The target was a DUF559 domain-containing protein from Arthrobacter.

Target sequence: MRLILARTKLGEPVLNHVIRNSWGQPAVWPDAAYPEHRLALQYDGGHHSDPVQAARDRKRQEVTERLGWTELRIFKDDLDGDKPFVVEKVRATLQGLLRRQASGTWGSAP

Starting nanobody, numbered sequentially along the chain: EVQLVESGGGVVQPGGSLRLSCVASRIIVSLIIMAWYRQTPGNQRDWLATINPDGTTTYADSVKGRFTVSRDNAKNTVYLQMNSLRPEDTALYYCRDVNNNYWGQGTLVTVSS

This is the structural model for those sequences.
Amino acid sequence: MRLILARTKLGEPVLNHVIRNSWGQPAVWPDAAYPEHRLALQYDGGHHSDPVQAARDRKRQEVTERLGWTELRIFKDDLDGDKPFVVEKVRATLQGLLRRQASGTWGSAP
Amino acid sequence: EVQLVESGGGVVQPGGSLRLSCVASRIIVSLIIMAWYRQTPGNQRDWLATINPDGTTTYADSVKGRFTVSRDNAKNTVYLQMNSLRPEDTALYYCRDVNNNYWGQGTLVTVSS
């Protein structure tokens, strides 16, 4: 994932960013991030059928979004093939976030 | 528990048109990224088109100008309008919930004279 995204105009994502709550405590550990856009990337390695892991993933997404970040989950289906879809997925998401910033429209961010 | 059901496939002559539908349940299509793919036997699924929550769309070069993705939020349905169809467009067509990685069962499109 990192090497695929690094070859694009999107820039290399940060691999060690920690999203902190309003008290400064660590809250979310993204697999990769674009902190300047508040975009968190989380790799989902095919645990989708596990109900316990699905509930944990849903909770993580809720915390991430409550802290003003967007979570984008990346699946194996996004990484397969000669032209991996993950590039378009990230690009489209970033473009949407930049458009919201330019229009002054914000979600339920803190 | 998410279900995506594609329909509208069939047999059409070259130059013809078809509109595919993808009806979703247990997700709201206007809140997530929805996409169309197609697959021929022995090959990986190829991305065709994306519609984002804000309504913006993107297309693969192979279908740009011929295919249009749209949605009807009231019906929780995503469409793929396919114009100027060619024999190489013959494939099984899938819709996908990109955010959660759910796939439909596919609808077959055959372009043949």

Every structure and outcome here was predicted by computation, and none was measured in an assay.

We begin in CDR2 with T50->P, which made the modelled interaction much stronger. Threonine had only grazed the target's F85, whereas proline packed against it, and the binder's W47 gained a hydrogen bond to the backbone of target K83. A compact, nonpolar ring probably suited that aromatic surface. This mutant became the template, the design on which further substitutions were made.

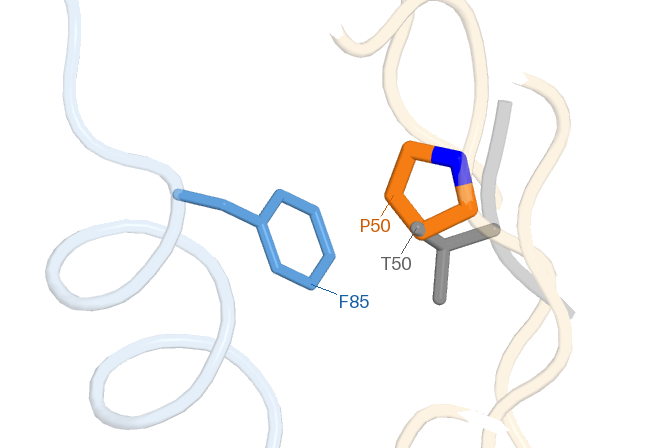
T50->P beside target F85, with the old side chain in gray, the new one in orange and target residues in blue. Throughout, dashed lines are the polar contacts of just the one model drawn; the description keeps to bonds found in a majority of the models.

With T56->H, also in CDR2, computed binding stayed about level. Histidine lay against target R99, which threonine had hardly reached, but the extra contact brought no evident benefit and the template was kept.

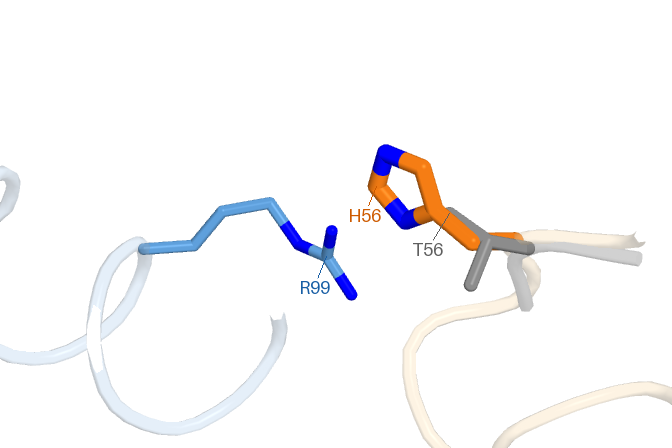
T56->H with target R99.

The next mutant paired I33->E in CDR1 with P50->L, and computed binding went down sharply. Glutamate lost isoleucine's light touch on target K89 and T93. Leucine still packed on target F85 and also reached E88, yet the binder's W47 lost its backbone hydrogen bond and its N101 no longer packed on target D77. Either substitution could have been responsible.

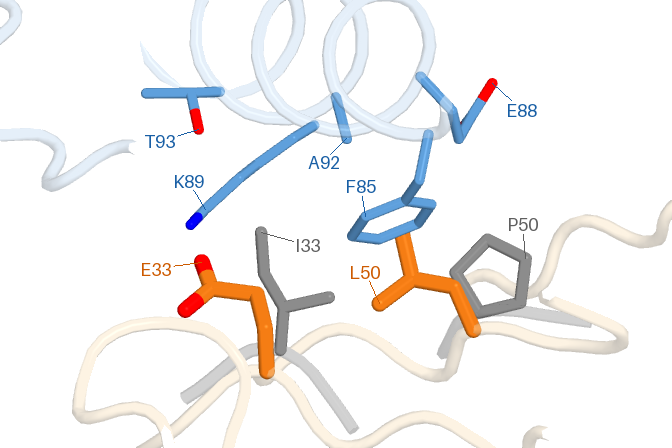
I33->E and P50->L with target F85, E88, K89, A92 and T93.

In CDR3, V98->Q was expected to reduce affinity greatly. Valine had packed on target F85 and K89, with its backbone hydrogen-bonded to K89. Glutamine kept all but the K89 packing, while the binder's N101 lost its hold on target D77. The longer side chain may have disturbed the loop.

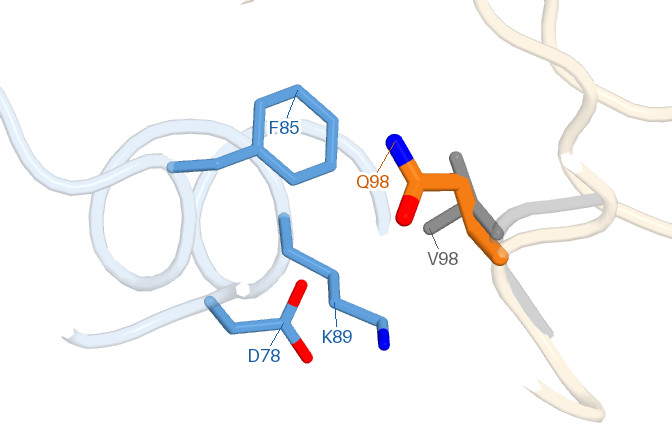
V98->Q with target D78, F85 and K89.

Further along that loop, N100->H left the modelled interaction essentially unchanged. A backbone hydrogen bond to target H48 gave way to glancing contacts with H48 and F75, so that bond seemed dispensable. The template stayed as it was.

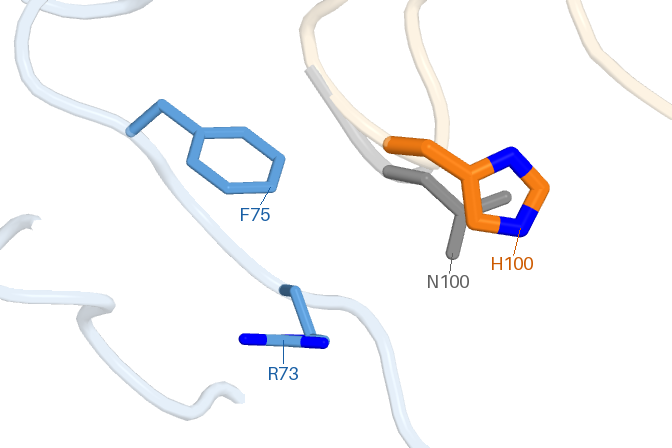
N100->H with target R73 and F75.

The modelled interaction became far weaker with V98->F. No reliable binding arrangement emerged, so there were no new contacts to inspect, but an aromatic ring was plausibly too large for the space valine filled against target F85 and K89.

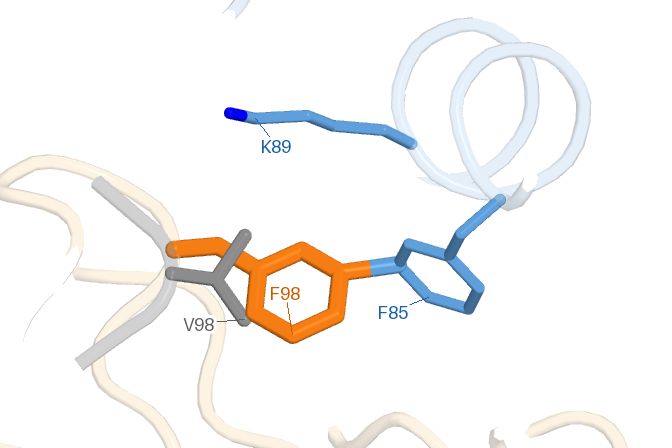
V98->F with target F85 and K89.

What about P50->G? Computed binding fell steeply. Without a side chain, this position no longer packed on target F85. The binder's W47 also lost its hydrogen bond to target K83 and its packing on E88, and binder T58 lost its hydrogen bond to E88. Proline's shape and rigidity had apparently supported its neighbours too.

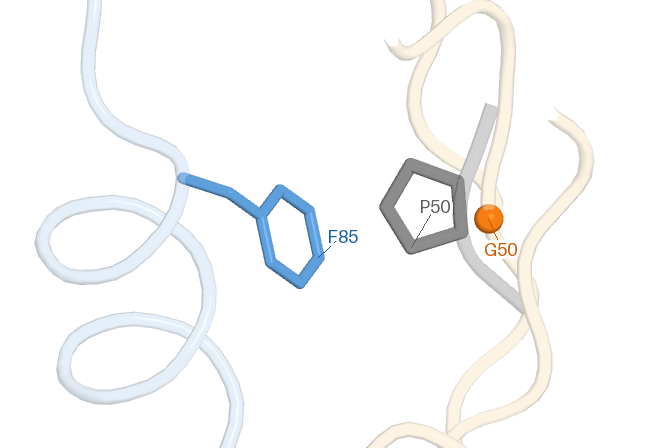
P50->G with target F85.

N101->S, in CDR3, was expected to reduce affinity. Serine preserved the packing on target F75 and the hydrogen bond to D77, but no longer packed on D77. New hydrogen bonds, from its backbone to target H48 and from binder N100 to target R73, did not compensate. Asparagine's fuller fit against D77 may have mattered more.

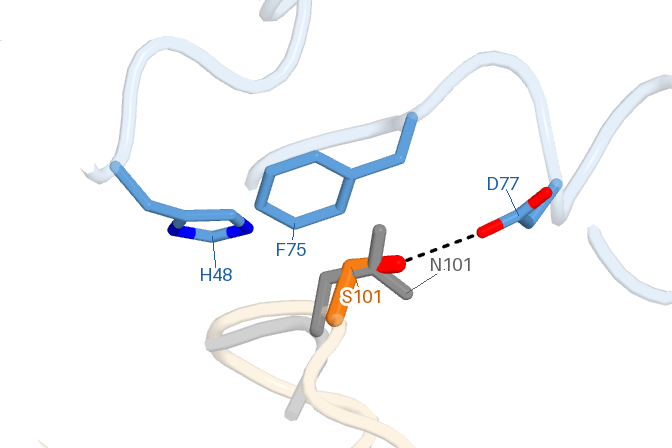
N101->S with target H48, F75 and D77.

Two CDR1 substitutions, I33->Y and A35->W, together made the modelled interaction much weaker. The old residues had made only faint contacts. Now tyrosine packed on target T93, tryptophan on E88, K89 and A92, and the binder's Y37 on F85. However, binder P50 came away from F85, and the hydrogen bonds from binder W47 and T58 vanished. The combined bulk seemed to displace more useful contacts.

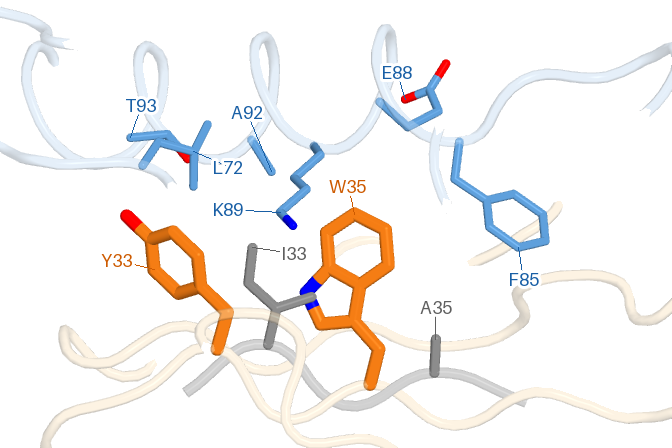
I33->Y and A35->W with target L72, F85, E88, K89, A92 and T93.

For V98->M with N101->Y, computed binding dropped a long way. The original residues had engaged target F85, K89, F75 and D77, and the mutant could not be placed on the target with any certainty. Both side chains had grown, so crowding at either site was possible.

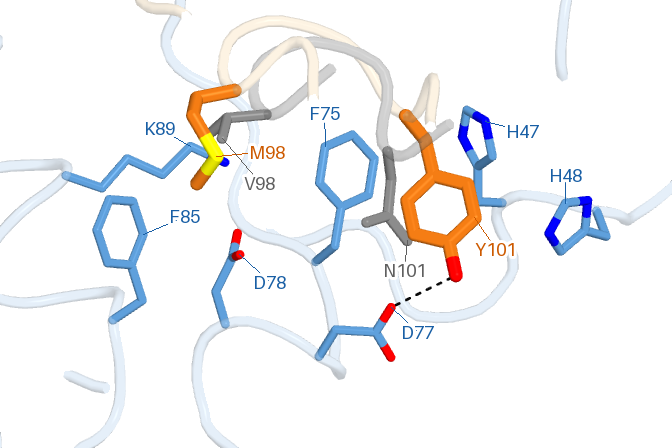
V98->M and N101->Y with target H47, H48, F75, D77, D78, F85 and K89.

P50->R was expected to reduce affinity severely. Here too the predicted arrangement was uncertain. A long, charged side chain was presumably a poor replacement for proline against target F85, even with the acidic E88 nearby.

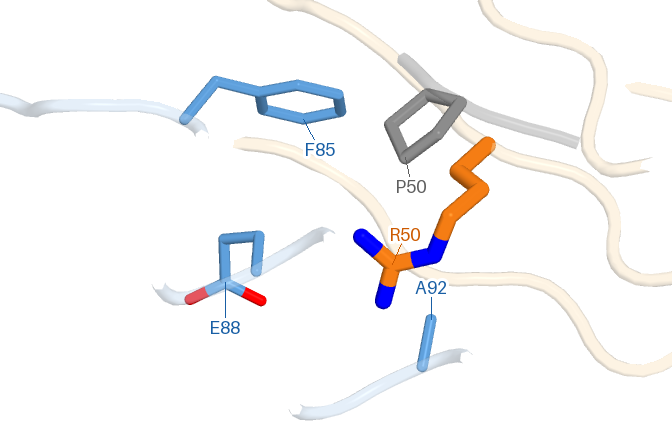
P50->R with target F85, E88 and A92.

With V98->T, computed binding went up. Threonine retained the packing on target F85 and the backbone hydrogen bond to K89, though not the K89 packing, and the binder's A35 settled against F85. Glutamine had kept the same contacts at position 98, so these alone did not explain the gain. Threonine's small, branched shape, so like valine's, probably let it add polarity without disturbing the loop. This mutant became the template.

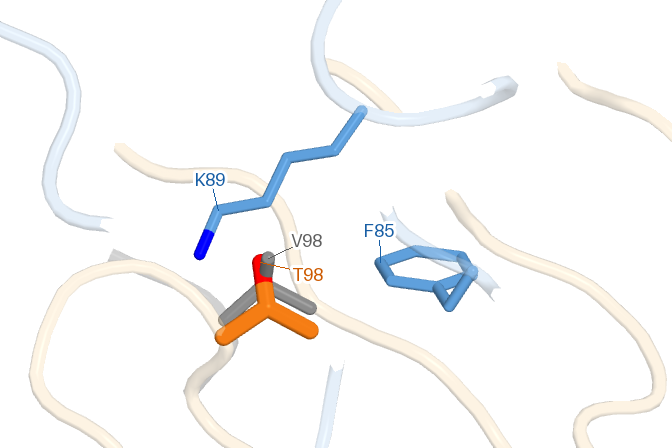
V98->T with target F85 and K89.

From there, T98->R made the modelled interaction far weaker. Arginine kept threonine's contacts and added a salt bridge to target D78, but the nanobody shifted. Its I33 gained packing on target F85 and K89, and its N52 a hydrogen bond to E88. Meanwhile binder R45 lost its salt bridge to target D77, W47 its backbone hydrogen bond, and A35 its packing. Again, a larger residue here seemed not to fit.

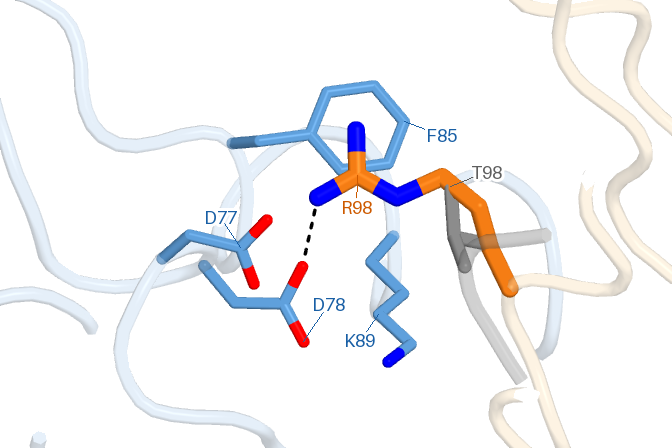
T98->R with target D77, D78, F85 and K89.

Combining I33->M with T56->H was expected to enhance affinity. Flexible methionine packed on target F85 and K89, which isoleucine had only brushed, and histidine rested on target R99. The binder's N52 gained packing and a hydrogen bond to the backbone at target A92, while its A35 left F85. Histidine alone had been neutral on an earlier template, which hinted at methionine, but methionine was never tried alone. Both were carried into the new template.

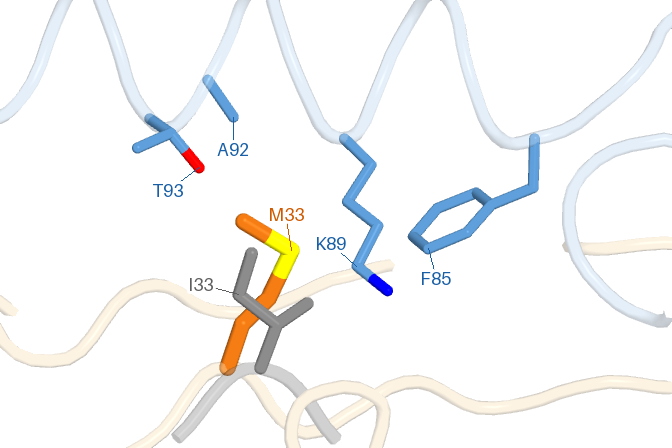
I33->M with target F85, K89, A92 and T93.

Computed binding went down when D54->Q in CDR2 accompanied N100->W. Neutral glutamine gave up aspartate's salt bridge to target R99 and merely skimmed target R100, and binder N52 stopped packing on target A92. Tryptophan turned a light contact with target R73 into packing. The lost charge pair was a plausible cause, though the two substitutions were not separated.

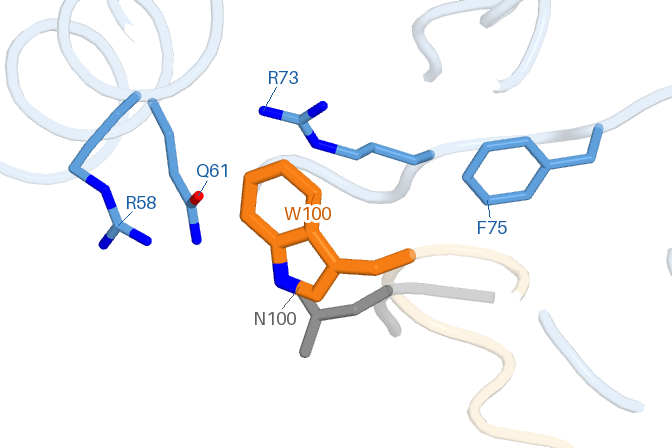
N100->W with target R58, Q61, R73 and F75.

H56->Q together with N101->W left the modelled interaction much weaker. Glutamine still lay against target R99. Tryptophan packed on target H48 and F75 but lost asparagine's contacts with D77. Elsewhere, binder D61 and R96 formed salt bridges to target K83 and D77, respectively, while binder M33 left target F85 and binder Q44 lost its hydrogen bond to the target's G81 backbone. The loss at position 101 echoed the serine mutant, though glutamine may have contributed.

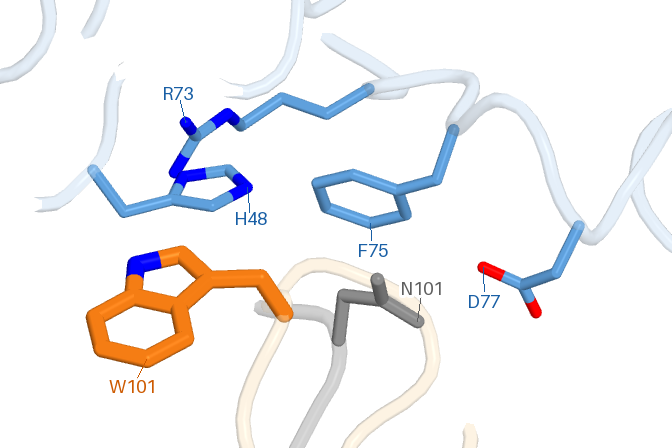
N101->W with target H48, R73, F75 and D77.

Back in CDR1, L31->K was expected to have little effect on affinity. Neither side chain made lasting contact with the target, so the added charge had no apparent partner. The template was retained.

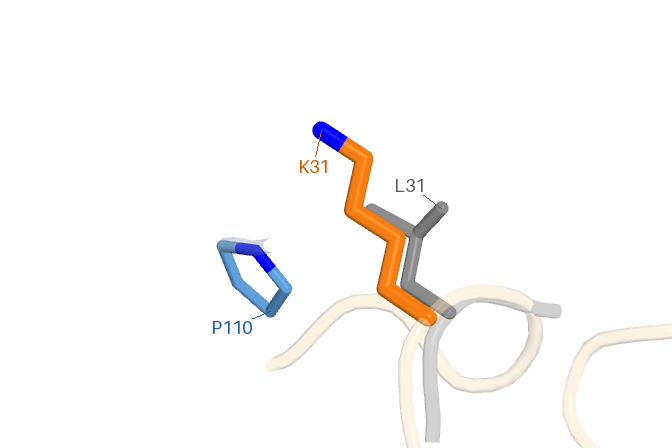
L31->K with target P110.

Computed binding held steady with I28->T, also in CDR1. Both residues stayed clear of the target, which probably explained the indifference to polarity, and the substitution was not kept.

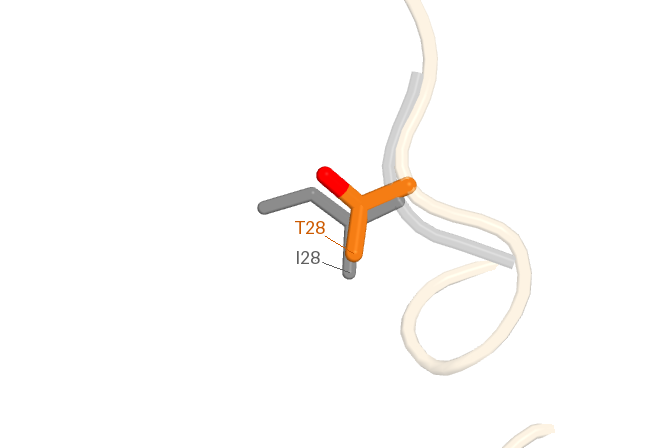
I28->T, with no target residue close enough to be drawn.

The best design therefore carried I33->M, T50->P, T56->H and V98->T. Its computed binding was far above that of the starting nanobody, and its interface was predicted with confidence.

Final sequence: EVQLVESGGGVVQPGGSLRLSCVASRIIVSLIMMAWYRQTPGNQRDWLAPINPDGHTTYADSVKGRFTVSRDNAKNTVYLQMNSLRPEDTALYYCRDTNNNYWGQGTLVTVSS

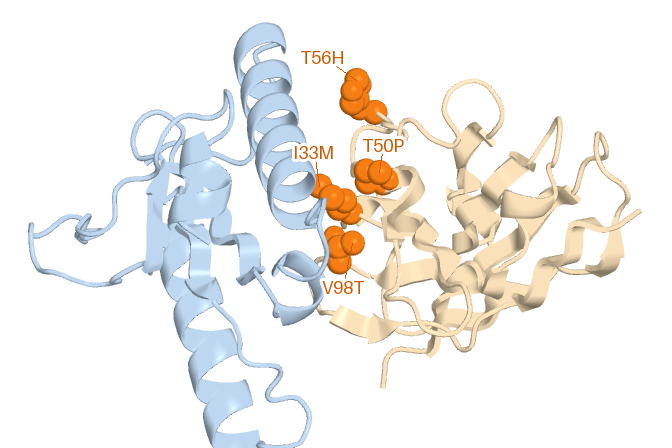
The whole final complex, with the target in pale blue, the binder in pale orange and side chains that differ from the start as orange spheres.

So what did this target want? The predictions favored close packing around its helical F85, supplied by the binder's M33, Y37, W47, P50 and T98. Position 50 did best with compact, rigid proline, and position 98 with a small, branched side chain, threonine above valine. Flexible methionine suited position 33, at least alongside H56.

Around that core, the favored design matched charges and hydrogen bonds. Binder R45, N101 and W103 held target D77, with asparagine preferred at 101. Binder R96 paired with target D78, acidic D54 with target R99, and the T58 hydroxyl with target E88 and R91. Binder positions 28 and 31 tolerated the polar residues tried, and position 100 accepted histidine.

The predictions argued against long or bulky residues at binder position 98, glycine or arginine at 50, and large aromatics at 33 and 35 together. New contacts, even salt bridges, generally did not pay when they came at the cost of the existing fit around target F85 and D77.